The starting design was an antibody Fv directed at a Fido domain-containing protein from Bacillota.

Target sequence: MIRVLNIENIILFHEKIIKETGGSKGVRDIRLIESALNRPFMTYDGRDLYSSNIEKIAVIMHSLISNHGFVDGNKRIGIAVMLILLKMNKLMITYTQDELIDLGLKTAEGTIDEKDIINWIKEHIRE

Starting design: VH: QVQLVQSGAEVKKPGSSVKVSCKASGGTFSSQRTNWVRQAPGQGLEWMGGIKPGYDLTNYAQKFQGRVTITADKSTSTAYMELSSLRSEDTAVYYCARRPRDPGPSIYALTVWGQGTTVTVSS VL: QSVLTQPPSASGTPGQRVTISCSGSSSYSGSDSINWYQQLPGTAPKLLIYDNNKRPSGVPDRFSGSKSGTSASLAISGLQSEDEADYYCAARDWSLRAIVFGGGIKLTVL

Predicted structure:
């Protein structure tokens, strides 16, 4: 069973990120944040659309960035939540800072999708 | 130190297949992506595809899709590249390559290369 | 075809500084980090520069890389006869998890 963050903790973590790294604080539309957190648990015909923990985490990261639920820092919170969820679910990854920045930028630009993020996580898993 | 040792040179007829092996020594084979790169005589480097054995995560260059099959055998730490329906333009040196096991370069920075396998396709 | 373009050749004399270029083309702008490979005649390629400007252990500091927008450069200072080789730039294609190589440039040391 996947370990997750609740929306209250994500909002608090976003406030901390903005305070530490700059930008405008605040939630633009809380429903867009809720949508991002609910998306990995969607079902079709009684079956999970995203069956693995890696798939669920990738979808959360993608949706937090793409939905723009926060006024600012959507890329930063999406990346941070991905890293936190990976750690919480005992998925050890290795990466360079440049790789991580690039992942966030390309997600925000819309040039990569959830499948690309899933594959990025799988490529960086340290076994 | 990680080393990649490839199988020997091969001469093949058009329409046949070739399967090149790449044995890794040292490091964690399952967590390391093995890439295949070829070089036709007098030509540049061309990426063909790769595999990360830990998740059987494979992908192929569009040019080779449908003709190339890349596999891995974890028990022998060996990756394989099989190219089918060979043509004369498939004459090339075929390399396997990967990053080192240590943190550092991105997973697509190829620091360790095999010695190359010459495949000649002639009638 | 390659989304990374390199001139086919370059030359220099020992001690000189030479710059080898790499440009992104229309289908892939080179927005990812650039790696550089050196290939001596009859040998496998060797990683020379990674992540635009970082040197692996064992690569002399006379090799340096830079990137600006869609263009990248490899500079070799204090040119030596052993630097005569083919040089390739390379980038990642995210959607295919592919590596794209430039066409290569033959460096001649006069």
């Amino acid at each position: 069973m996947i370990r997750v963050l609740n929306i209250e903790n994500i909002i608090l973590f976003h406030e901390k990120i903005i305070k530490e790294t700059g930008g405008s604080k605040g939630v633009r539309d809380i429903r867009l944040i809720e949508s991002a957190l609910n998306r990995p648990f969607m079902t079709y015909d009684g079956r999970d659309l995203y069956s693995s923990n890696i798939e669920k985490i990738a979808v959360i990261m993608h949706s937090l960035i793409s939905n723009h639920g926060f006024v600012d820092g959507n890329k930063r919170i999406g990346i941070a939540v991905m890293l936190i969820l990976l750690k919480m679910n005992k998925l050890m990854i290795t990466y360079t800072q440049d790789e991580l920045i690039d992942l966030g930028l390309k997600t925000a630009e819309g040039t990569i999708d959830e499948k690309d993020i899933i594959n990025w996580i799988k490529e960086h898993i340290r076994e | 130190q990680v080393q990649l040792v490839q199988s020997g040179a091969e001469v093949k007829k058009p329409g046949s297949s070739v399967k090149v092996s790449c044995k890794a020594s040292g490091g964690t084979f399952s967590s390391q992506r093995t890439n295949w790169v070829r070089q036709a005589p007098g030509q540049g480097l061309e990426w063909m595809g790769g595999i990360k054995p830990g998740y059987d995560l494979t992908n192929y260059a569009q040019k080779f899709q449908g003709r190339v099959t890349i596999t891995a055998d974890k028990s022998t730490s060996t990756a394989y590249m099989e190219l089918s329906s060979l043509r004369s333009e498939d004459t090339a040196v075929y390399y396997c390559a990967r990053r080192p096991r240590d943190p550092g370069p991105s997973i697509y920075a190829l620091t360790v290369w095999g010695q190359g396998t010459t495949v000649t396709v002639s009638s | 075809q390659s989304v990374l373009t390199q001139p086919p050749s370059a030359s220099g004399t020992p001690g000189q500084r030479v710059t080898i270029s790499c440009s992104g083309s229309s289908s892939y702008s080179g927005s990812d980090s650039i790696n550089w490979y050196q290939q001596l005649p009859g040998t496998a390629p060797k990683l020379l520069i990674y992540d635009n400007n970082k040197r692996p252990s064992g690569v002399p500091d006379r090799f340096s890389g830079s990137k600006s927008g869609t263009s990248a450069s490899l500079a070799i200072s204090g040119l030596q006869s052993e630097d005569e080789a083919d040089y390739y730039c390379a980038a990642r294609d995210w959607s295919l998890r592919a590596i794209v190589f430039g066409g290569g440039i033959k460096l001649t040391v006069l």

All structures here were modeled, so every effect on binding is a prediction, not a measurement. Binder residues carry H: or L: for the heavy or light chain, target residues have no prefix, and numbering is sequential along each chain.

The heavy chain sat over the target's C-terminal stretch. H:K52 hydrogen-bonded to the backbone of K122, E123 and I125, H:Y55 lay against I54, K122 and I125, and H:R33 formed a salt bridge with E123. H:I107 spanned E99, E123 and H124. On the light chain, L:W94 rested among D102, L103, K106, I112 and W120, while L:R92 paired with D102, close to the like charge of L:D32.

## Step 1: L:S31N

L:S31, in CDR-L1, only grazed K106. Asparagine came out level in the prediction and was not kept. It hydrogen-bonded to D102, while L:R92 switched its salt bridge from D102 to E99, so polar contacts seem to have been traded without net gain.

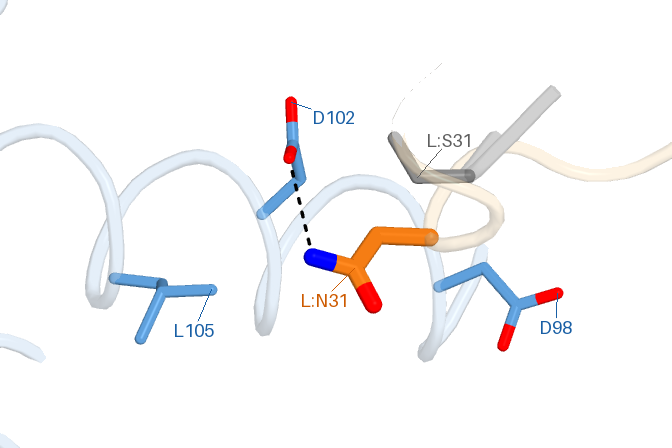
L:S31N near D98, D102 and L105, with the old binder overlaid on the new pose, the old side chain gray, the new one orange and target residues blue. The close-ups each come from a single predicted structure, whose polar contacts are dashed; the description keeps to bonds found in a majority of the models.

## Step 2: H:D102Y

H:D102, in CDR-H3, had no consistent contact with the target. The calculation was indifferent to tyrosine, and the incumbent stayed. The ring reached T94 and R126, but L:R92 lost D102 and L:W94 lost L103, which may have canceled any benefit.

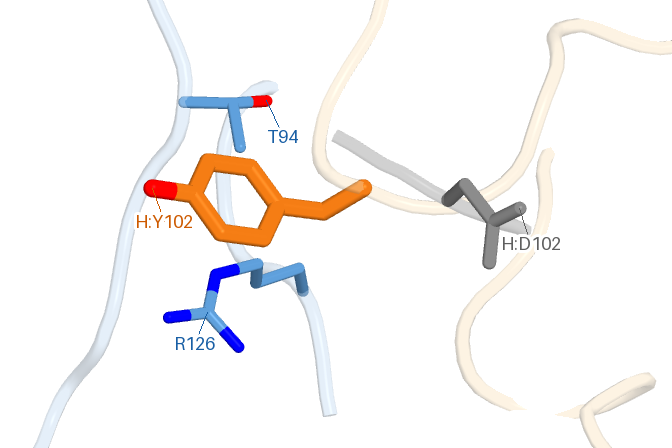
H:D102Y with T94 and R126, the old binder overlaid on the new pose.

## Step 3: H:S31N

In CDR-H1, H:S31 rested against E127. The swap left predicted stability about unchanged and was dropped. Asparagine added a hydrogen bond to E127, possibly offset by H:K52 losing its bonds to the backbone of K122 and E123.

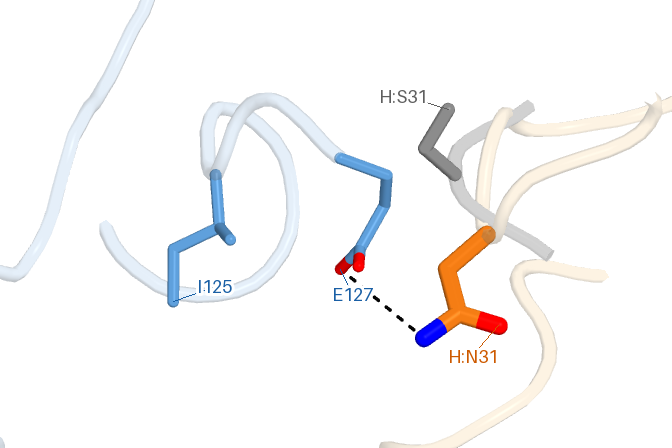
H:S31N beside I125 and E127.

## Step 4: H:Y55L

The ring of H:Y55, in CDR-H2, touched I54, K122 and I125. Leucine was strongly disfavored by the calculation, so tyrosine stayed. The variant could not be placed reliably on the target, leaving no contacts to interpret. A smaller aliphatic side chain may cover this largely nonpolar patch poorly.

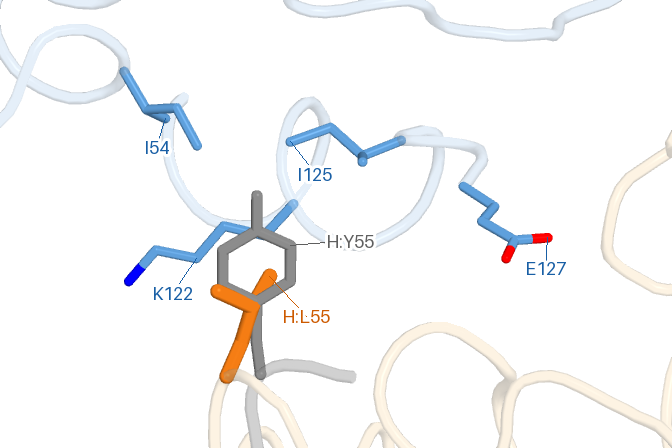
H:Y55L with I54, K122, I125 and E127.

## Step 5: L:S33I

L:S33, in CDR-L1, had no regular partner on the target. Isoleucine was predicted to stabilize the complex, and this design became the incumbent. The larger side chain lay against D98 and E99, probably using the nonpolar carbons that even acidic residues offer. The backbone of L:D32 also gained a hydrogen bond to D102, and L:W94 exchanged L103 for D116, although L:R92 lost D102 and L:R97 lost N119.

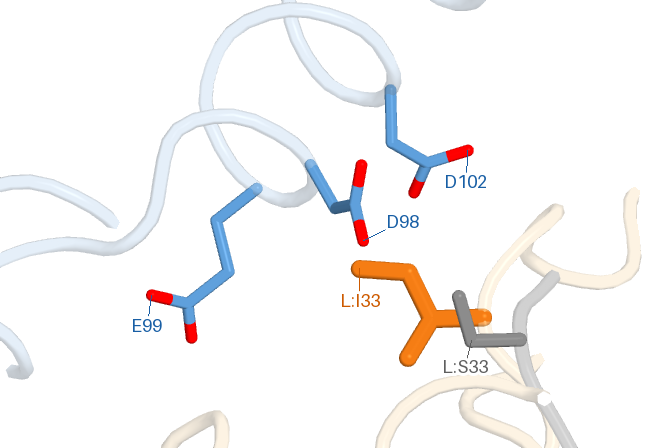
L:S33I beside D98, E99 and D102.

## Step 6: L:S31N

In the new incumbent, L:S31 hydrogen-bonded to D102. Here asparagine came out behind in the prediction and was discarded. It touched L105 instead, and the L:D32 backbone bond to D102 disappeared too. The short serine probably suited a loop that now engaged D102 directly.

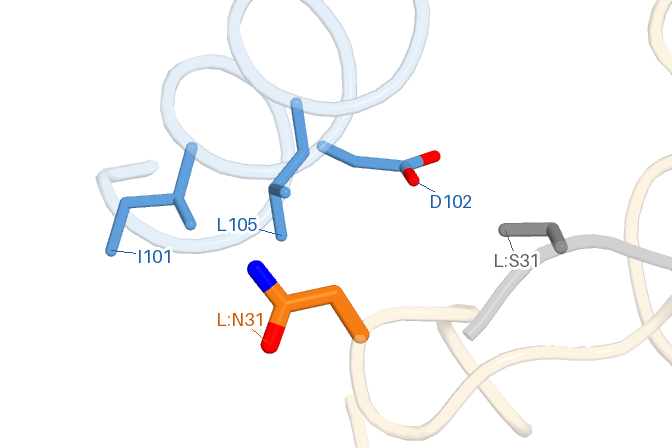
L:S31N with I101, D102 and L105, the old binder overlaid on the new pose.

## Step 7: H:I107P

H:I107, in CDR-H3, contacted E123 and H124 and made a backbone hydrogen bond to E99. Proline was predicted to destabilize the complex severely, and isoleucine remained. Of those contacts only H124 survived, and L:D32 also lost its bond to D102. Proline has no backbone NH to donate, which likely explains the loss of E99 and part of the penalty.

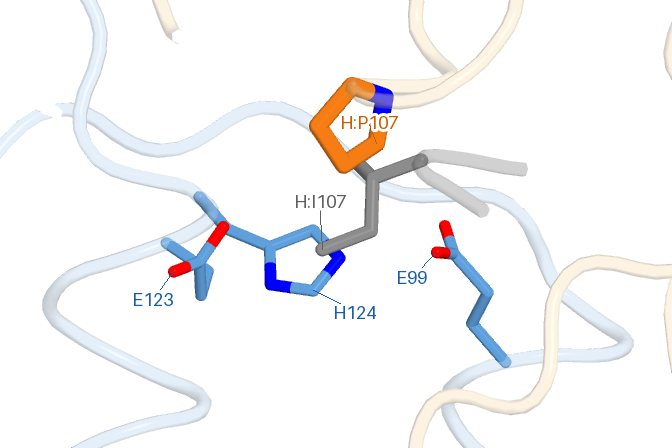
H:I107P among E99, E123 and H124.

## Step 8: L:W94A

L:W94, in CDR-L3, hydrogen-bonded to D102 and nestled against K106, I112, D116 and W120. The calculation disfavored alanine, so tryptophan was retained. The methyl group merely brushed K106 and I112, and the L:D32 bond to D102 was lost. The site appears to need the indole's broad surface, perhaps along with its hydrogen-bond donor.

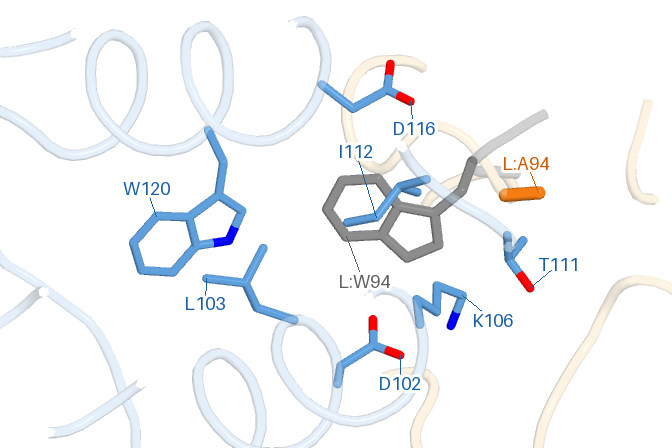
L:W94A with surrounding residues including D102, K106, I112, D116 and W120.

## Step 9: H:D102Y

With L:I33 in place, H:D102 still lacked a steady partner. Tyrosine again finished about even in the prediction and was not adopted. It touched T94 and changed no other contacts, suggesting that this extra touch was worth little.

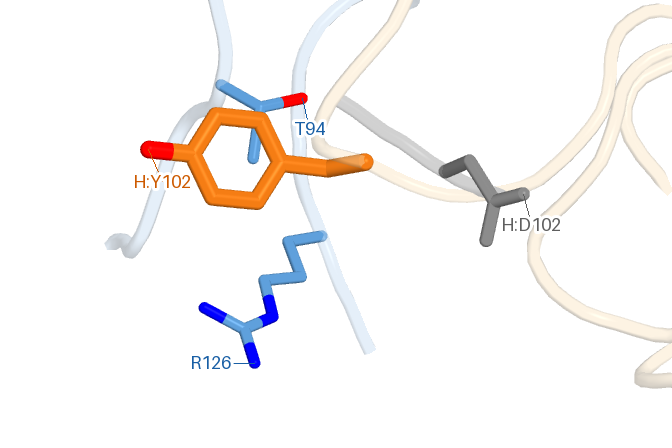
H:D102Y near T94 and R126, the old binder overlaid on the new pose.

## Step 10: H:P103E/H:P105G

Of these two CDR-H3 prolines, H:P103 made no lasting contact and H:P105 skimmed T96. The pair came out ahead in the prediction and entered the incumbent. Glutamate found no steady partner and glycine still only skimmed T96, so contacts did not explain the gain. Removing prolines may have relaxed the loop, but neither swap can be credited alone.

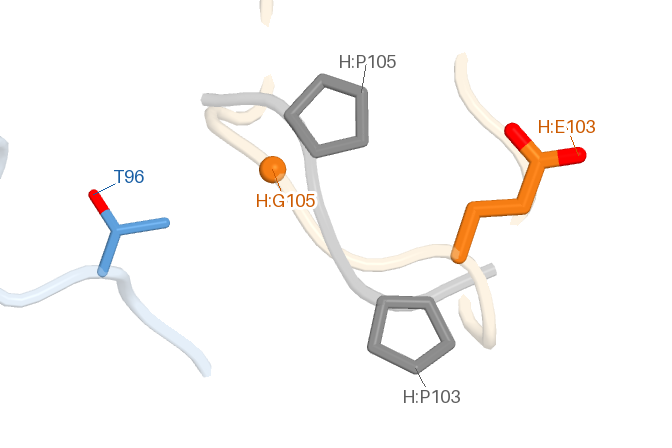
H:P103E/H:P105G with T96.

## Step 11: H:S31Y/H:I107H

H:S31 lay against E127, while H:I107 touched E123 and H124 and bonded to E99 through its backbone. Together the swaps were predicted to destabilize the complex, and neither was kept. Tyrosine contacted R126 and E127. Histidine preserved the backbone bond and added hydrogen bonds to T94, E99 and H124, but lost E123. Burying a polar ring may have cost more than those bonds returned, though the tyrosine could also have been responsible.

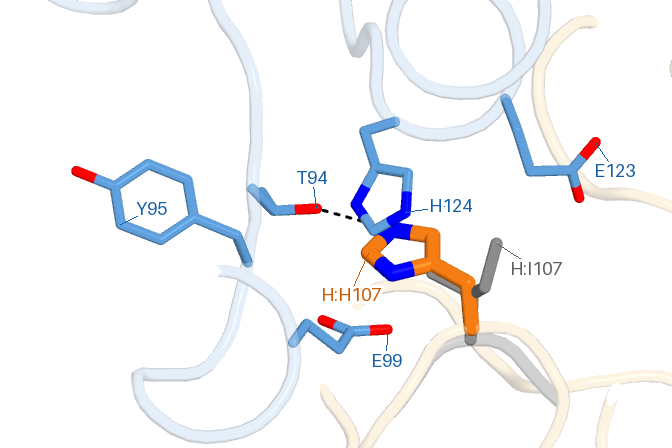
H:I107H with T94, Y95, E99, E123 and H124.

## Step 12: L:S31N

By now L:S31 made only light contact with D102. Asparagine fell far behind in the prediction, and serine stayed. As in step 6 it met L105, and this time L:R97 lost a salt bridge to D113, although others formed elsewhere. Asparagine had been tolerated only when it reached D102, before L:S33I, so its cost probably depended on how the loop sat.

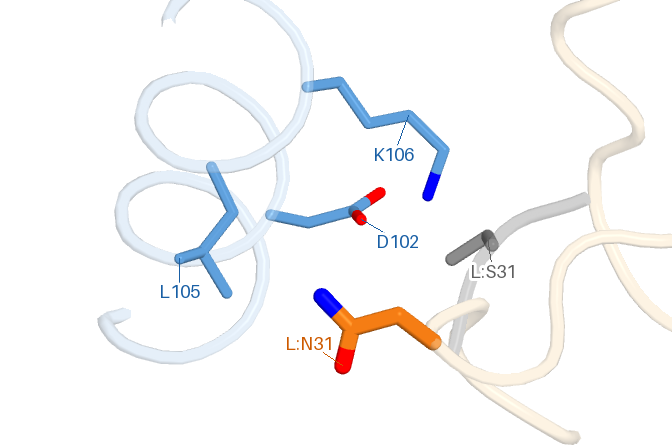
L:S31N with D102, L105 and K106, the old binder overlaid on the new pose.

## Step 13: H:R33I

H:R33, in CDR-H1, had originally paired with E123 but held no steady contact in the incumbent. Isoleucine was favored by the calculation and carried forward. It settled against E123, while H:N59 gained a hydrogen bond to N119 and H:K52 lost its packing against K122. A compact nonpolar group plausibly served better than a long, charged one without a dependable partner.

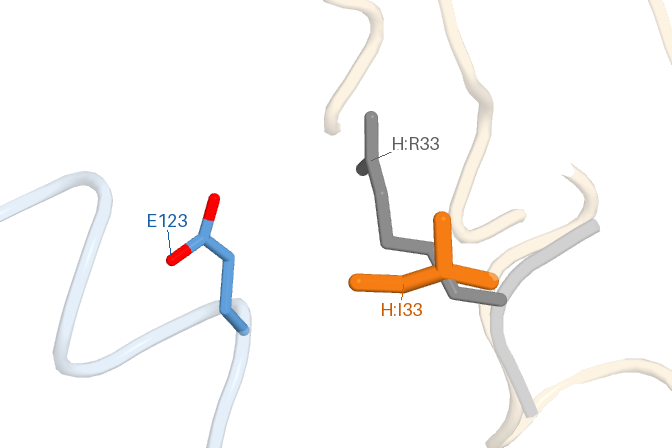
H:R33I beside E123.

## Step 14: H:Y55V/L:I33H

H:Y55 covered I54 and I125, and L:I33 lay along D98 and E99. The prediction put this pair far behind, leaving the incumbent in place. Valine touched K122 and I125 but not I54, and histidine kept only D98. The effects could not be separated, though the result agreed with step 4 in suggesting a need for the ring at H:55.

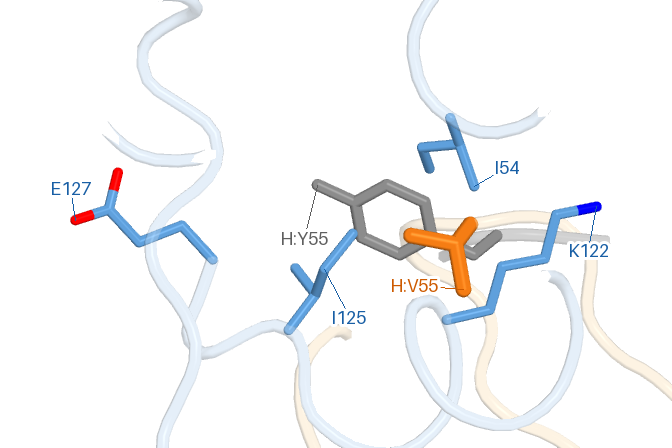
H:Y55V with I54, K122, I125 and E127.

## Step 15: L:D51E/L:R97K

L:D51, in CDR-L2, just reached T96, and L:R97, in CDR-L3, formed salt bridges with D113 and D116. The calculation disfavored these charge-preserving swaps, and both were dropped. Glutamate leaned on T96 but approached the like charge of D98. Lysine held only D116, and H:N59 lost N119. Either repulsion or the loss of arginine's broad guanidinium group could account for the result.

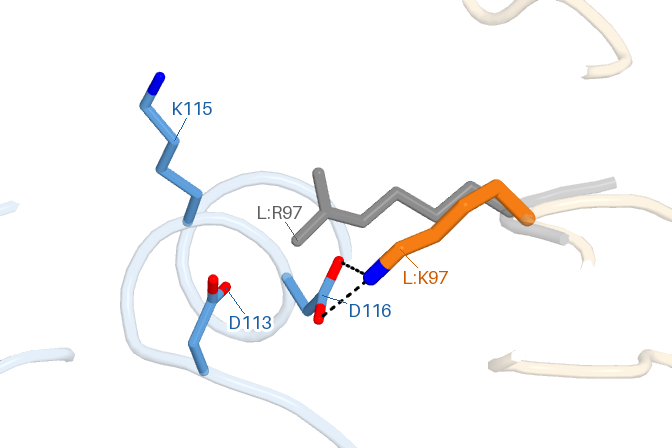
L:R97K with D113, K115 and D116.

## The final design

The best design was the incumbent from step 13, carrying H:R33I/H:P103E/H:P105G/L:S33I. It came out far ahead of the start in the prediction, with a confidently modeled interface.

Final design: VH: QVQLVQSGAEVKKPGSSVKVSCKASGGTFSSQITNWVRQAPGQGLEWMGGIKPGYDLTNYAQKFQGRVTITADKSTSTAYMELSSLRSEDTAVYYCARRPRDEGGSIYALTVWGQGTTVTVSS VL: QSVLTQPPSASGTPGQRVTISCSGSSSYSGSDIINWYQQLPGTAPKLLIYDNNKRPSGVPDRFSGSKSGTSASLAISGLQSEDEADYYCAARDWSLRAIVFGGGIKLTVL

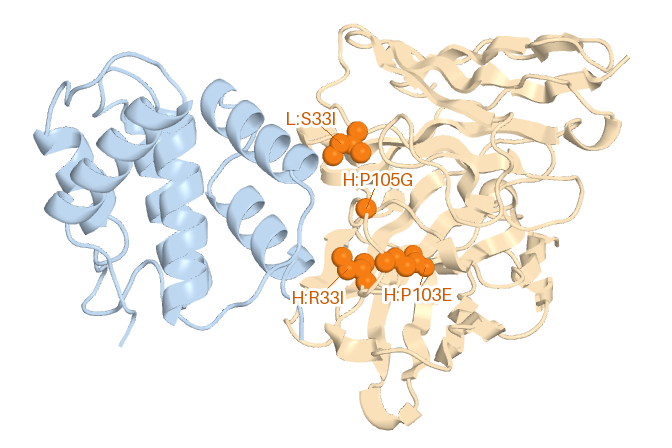
The final complex, with the target pale blue, the binder pale orange and side chains that differ from the start as orange spheres.

## What the target wants

The predictions favored two aromatic anchors: H:Y55 on I54 and I125, and L:W94 among K106, I112, D116 and W120. They also favored isoleucine against acidic side chains, with H:I33 on E123, L:I33 on D98 and E99, and H:I107 on E123, its backbone free to bond with E99. Polar support came from H:K52 on the backbone of K122, E123 and I125, a small serine at L:31 beside D102, and L:R97 spanning D113 and D116. CDR-H3 fared better with H:E103 and H:G105 together than with two prolines.

The calculations argued against shrinking either anchor, placing proline at H:107, or putting asparagine at L:31 once L:I33 was present. Histidine at H:107 or L:33, and L:D51E/L:R97K, were disfavored too, but tested only in pairs. Extra contacts from H:31 or H:102 brought no predicted gain.